# Substitutions in a minibinder against a hydrogenase maturation protease

The target is the hydrogenase maturation protease of an Elusimicrobiota bacterium.

Target sequence: MNVEPISIIKEFIKNKKVVFVGIGNTLKGDDGVGCFFVEELSKKIKNDNVNFINAGVCLENYLSKIVKLNPEIVIFVDAYRTKEVSAPYLLLNKDEIQNSTFSTHNISLSTIIEFLKKELYNTQFYVFAIKPKVFKLQQEICEETKKLVDTIIKGVLG

Starting binder: MKKLTKKEQKRLFKKYKKVYEIMSEKDKKLFKRLIKEGKAEEAFEMLEQLYRIAIKLFGKRFLKN

All structures and binding outcomes here are computed predictions, not assay measurements.

## Mutant 1

Q: What does V19P, in the binder's first helix, do?

A: Predicted binding is essentially unchanged, so the starting design remains the incumbent. Valine and proline both merely graze target F115. New hydrogen bonds to target S100 and S108 appear elsewhere, while binder I53 loses contact with F115.

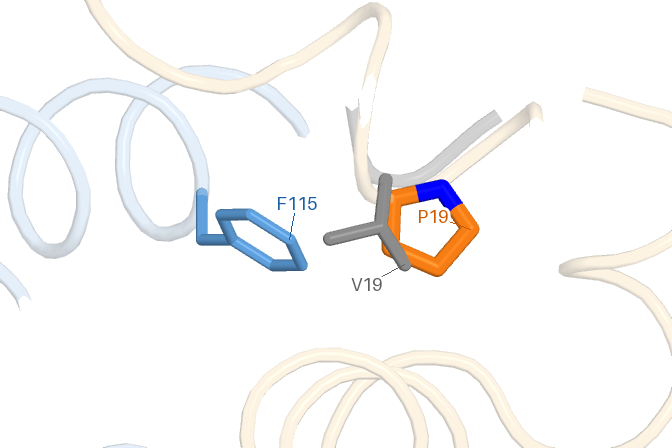
V19P beside target F115, with the old side chain gray, the new one orange and target residues blue. Each close-up shows one of several predicted models, with close polar atoms joined by dashes; some don't hold up in repeat predictions, and the text doesn't count them.

## Mutant 2

Q: How does L57R, in the third helix, fare?

A: It underperforms in silico and is dropped. Leucine rests against target L63 and F115, whereas arginine only brushes target S64. The salt bridge from binder R61 to target E119 also disappears. A charged side chain probably suits this hydrophobic patch poorly.

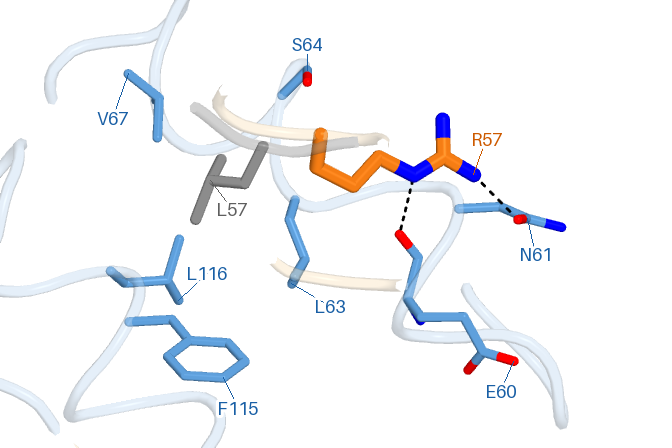
L57R with target L63, S64, F115 and their neighbors.

## Mutant 3

Q: What follows from Q49T, in the third helix?

A: The mutant is a far better predicted binder and becomes the incumbent. Glutamine has no lasting contact, but threonine nestles against target H105 and I107. Binder D27 gains contacts with target S108, and binder M46 with target N106, although hydrogen bonds to target S110 and N61 are lost. The compact side chain may let this target loop settle closer.

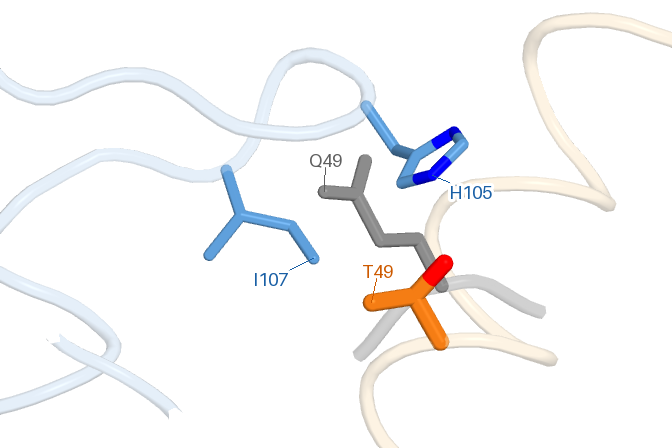
Q49T with target H105 and I107.

## Mutant 4

Q: How does L30V, in the second helix, compare with the incumbent?

A: The two are about level in silico, and L30 stays. Either side chain lies against target N106, suggesting that this contact does not need leucine's extra length.

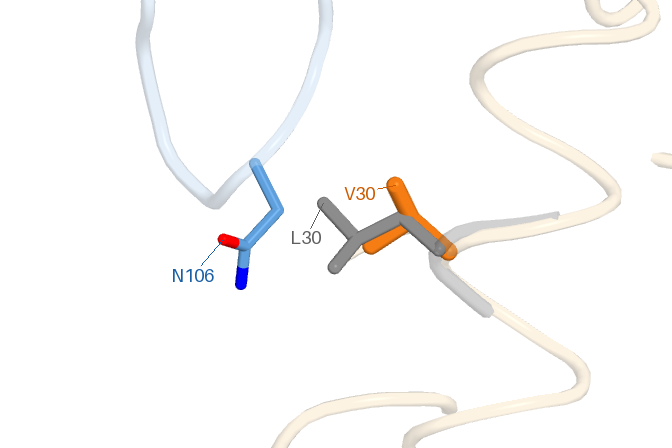
L30V with target N106.

## Mutant 5

Q: What happens when V19P in the first helix joins L50S and K56Q in the third?

A: The combination outperforms the incumbent in silico, and all three substitutions are carried forward. K56 only skims target N61 and S64, whereas Q56 hydrogen-bonds to the backbone of target E60, L63 and S64 and to the S64 side chain. S50 keeps leucine's contact with target F115 but gives up I107 and T111, and P19 touches F115 more lightly than valine.

Glutamine's amide, able to donate and accept hydrogen bonds, is a plausible contributor, but no substitution can be credited separately. V19P alone was neutral in the starting design.

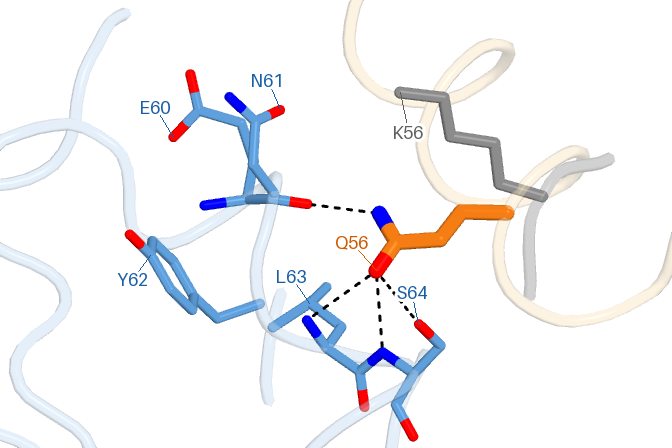
K56Q with target E60, N61, Y62, L63 and S64.

## Mutant 6

Q: What is the effect of I22K, in the first helix?

A: It is computed to be highly unfavorable and is discarded. Isoleucine sits against target E114, F115 and K118, while the lysine mutant has no reliable modelled placement. Despite the nearby glutamate, the site probably calls for nonpolar packing, and target K118 may repel another positive charge.

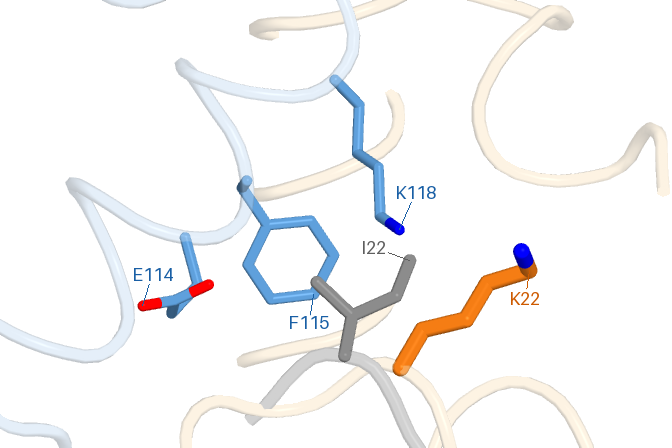
I22K laid onto the incumbent's pose, with target E114, F115 and K118.

## Mutant 7

Q: Does K29R, in the second helix, matter?

A: Predicted binding hardly moves, and K29 is retained. The charge is conserved, and neither residue engages the target consistently.

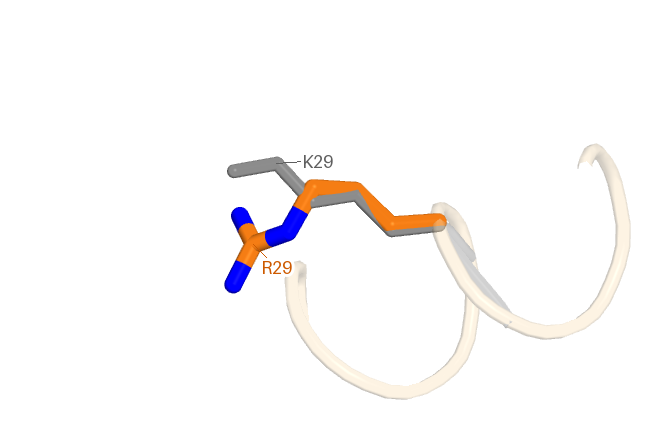
K29R, with no target residue close enough to be drawn.

## Mutant 8

Q: What comes of I53L, in the third helix?

A: A much poorer predicted binder results, so I53 stays. Isoleucine contacts target E60, L63 and F115, and leucine loses L63. Binder Q56 also loses its hydrogen bonds to target L63 and S64. Because the two side chains are isomers, the likely cause is shape: moving the branch point may unseat this part of the helix.

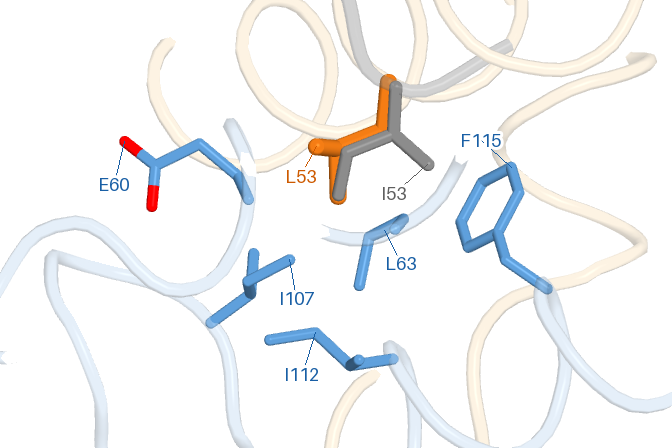
I53L with target E60, L63, I107, I112 and F115.

## Mutant 9

Q: How does L57V, in the third helix, perform?

A: It roughly matches the incumbent in silico and is not adopted. Valine keeps target L63 and F115, trading S64 for L116 and E119. Binder P19, M46 and A54 gain packing, while binder Q56 loses some contact with target E60 and S64. These changes may offset each other.

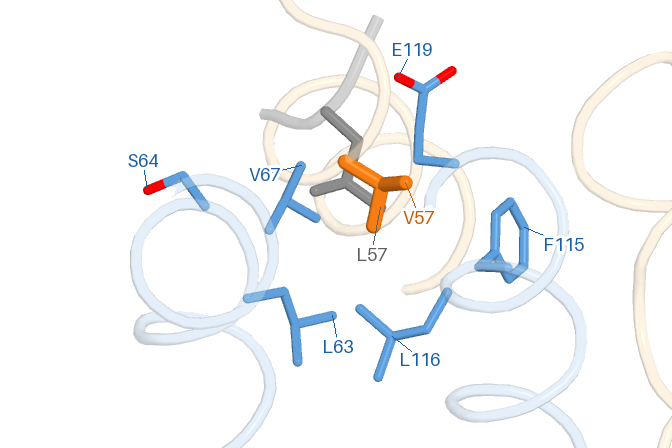
L57V with target L63, S64, V67, F115, L116 and E119.

## Mutant 10

Q: What do D27E in the second helix and M46R and L57V in the third do together?

A: They underperform severely in silico, and none is kept. In the incumbent, D27 hydrogen-bonds to target S108 and T111, M46 lightly touches target N106 and I107, and L57 meets target L63, S64 and F115. The mutant cannot be placed with confidence. L57V alone was tolerated, which casts suspicion on D27E or M46R without separating them.

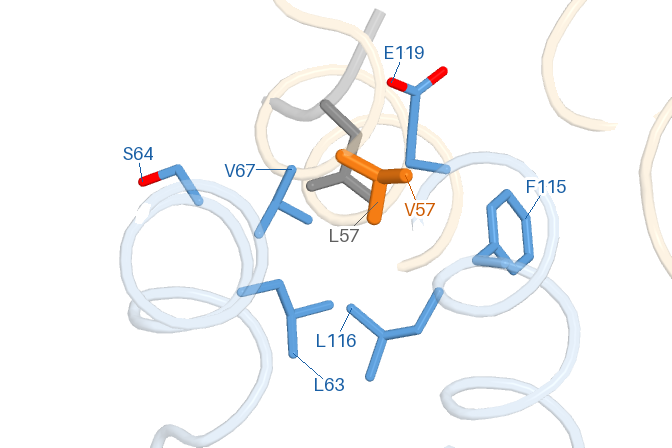
L57V with target L63, S64, V67, F115, L116 and E119.

## Mutant 11

Q: What does A43G, in the third helix, change?

A: The substitution is computed to be favorable, and this mutant becomes the incumbent. Neither alanine nor glycine makes steady contact with the target, so the contacts do not explain the gain.

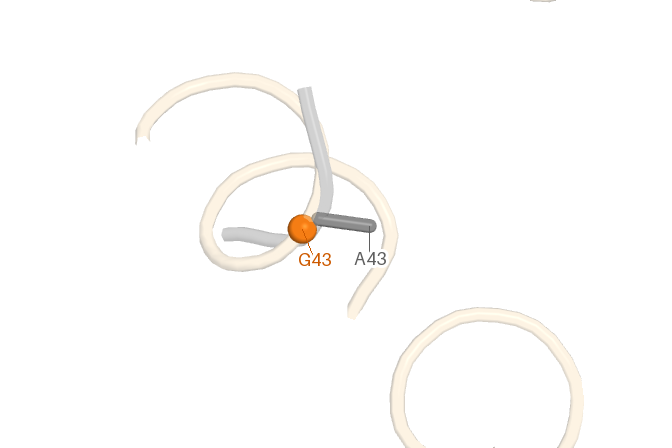
A43G, with no target residue near enough to be drawn.

## Mutant 12

Q: How does D27Q, in the second helix, turn out?

A: It is a far poorer predicted binder and is set aside. Aspartate hydrogen-bonds to target T111 and to both the backbone and side chain of target S108. With glutamine, no dependable complex emerges. The substitution adds length and removes charge, and either could upset these bonds.

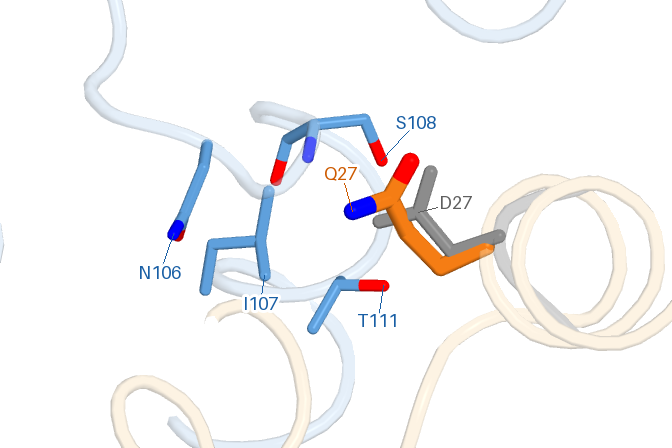
D27Q laid onto the incumbent's pose, with target N106, I107, S108 and T111.

## Mutant 13

Q: What about K64E, in the binder's C-terminal tail?

A: The charge reversal is computed to be about neutral, and the incumbent stands. Neither side chain has a persistent partner on the target, which probably explains the tolerance.

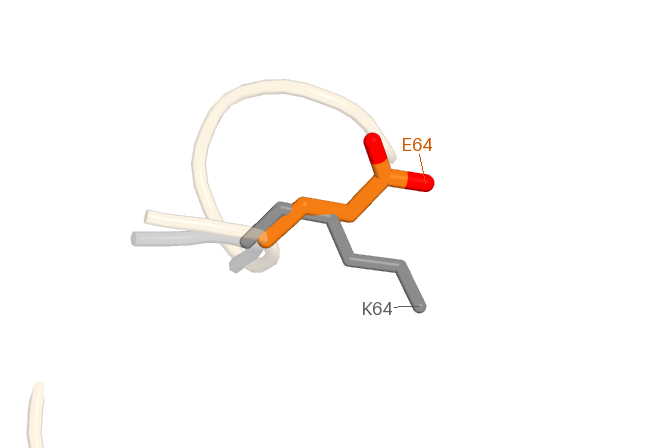
K64E, with no target residue within drawing range.

## Mutant 14

Q: Where does L57F, in the third helix, leave predicted binding?

A: It strongly underperforms in silico, so L57 remains. Phenylalanine keeps target L63, S64 and F115 and adds V67, L116 and E119, and the salt bridge from binder R61 to E119 returns. However, binder I22, S24 and E45 lose contacts with target E114, T111 and N106, respectively. The bulky ring may shift the binder at the expense of distant contacts.

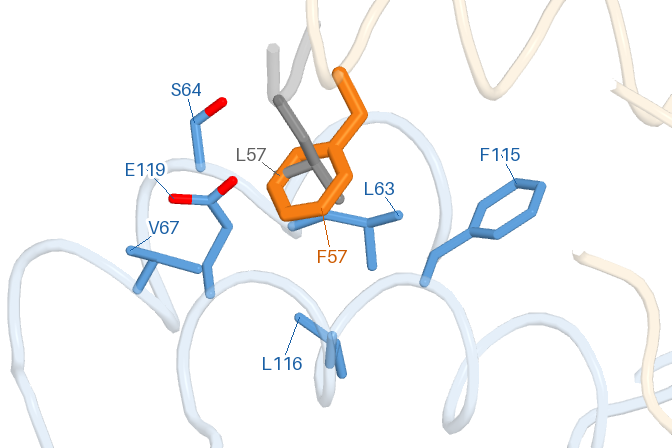
L57F with target L63, S64, V67, F115, L116 and E119.

## Mutant 15

Q: What results from M23L, in the loop after the first helix?

A: The change is computed to be very unfavorable and is not kept. Methionine lies against target T111, which leucine scarcely reaches. Binder I22 loses target E114, and binder Q56 loses its bonds to the backbone of target L63 and S64. New contacts, including a salt bridge from binder R52 to target E60, do not compensate. Methionine's flexible, unbranched chain probably fits this spot better.

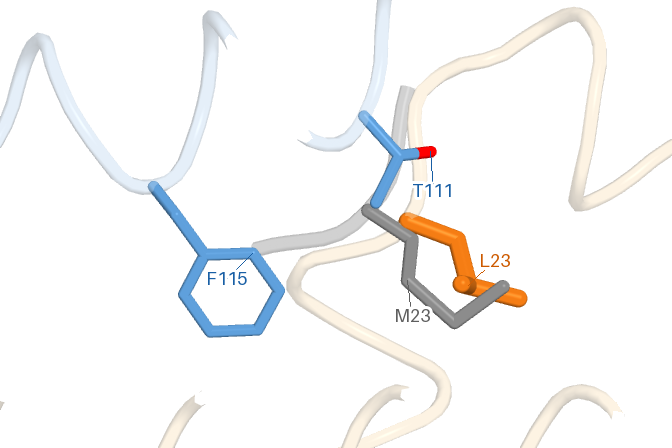
M23L with target T111 and F115.

## Mutant 16

Q: What does D27E, in the second helix, do on its own?

A: It underperforms by a wide margin in silico, and D27 is retained. Aspartate bonds to target S108 and T111, whereas the glutamate mutant has no trustworthy binding position. Glutamate preserves the charge yet fares badly, as glutamine does, so aspartate's short reach appears essential. D27E alone could also account for mutant 10.

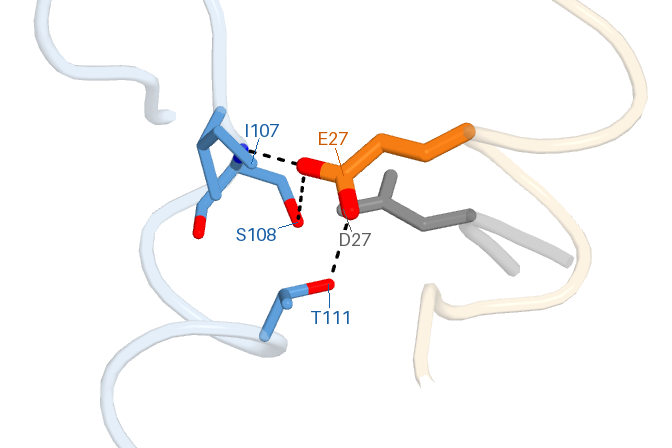
D27E laid onto the incumbent's pose, with target I107, S108 and T111.

## The resulting design

Mutant 11 is the best overall, carrying V19P, A43G, Q49T, L50S and K56Q. It is a far better predicted binder than the starting design, and its interface is modelled with confidence.

Final binder: MKKLTKKEQKRLFKKYKKPYEIMSEKDKKLFKRLIKEGKAEEGFEMLETSYRIAIQLFGKRFLKN

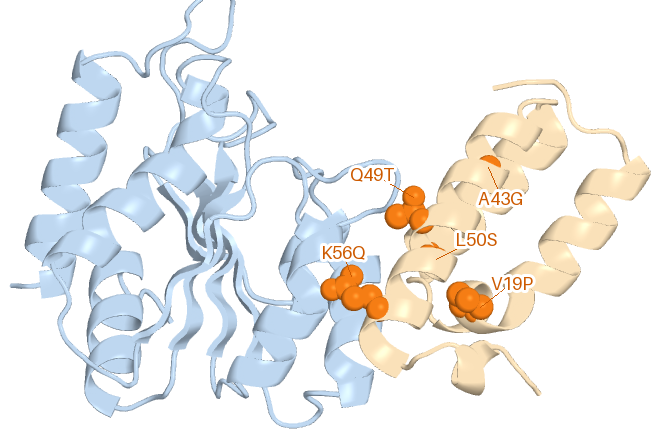
The whole final complex, with the target pale blue, the binder pale orange and side chains that differ from the start as orange spheres.

## What this target wants

The predictions favor hydrophobic side chains of particular shapes around target F115 and L63. Binder I22, I53, L57 and F58 supply them, with isoleucine preferred to leucine at 53 and either leucine or valine acceptable at 57.

At target S108 and T111, they favor the short carboxylate of binder D27, supported by binder M23 and S24 against T111. Threonine suits binder position 49, where in the final model it hydrogen-bonds to target N106 and contacts I107. Binder Q56 bonds to target E60, L63 and S64, though its benefit is seen only together with P19 and S50. Glycine is favored at binder position 43 for reasons that remain unclear.

The predictions argue against positive charge at binder positions 22 and 57, an aromatic ring at 57, leucine at 23 or 53, and a longer side chain at 27.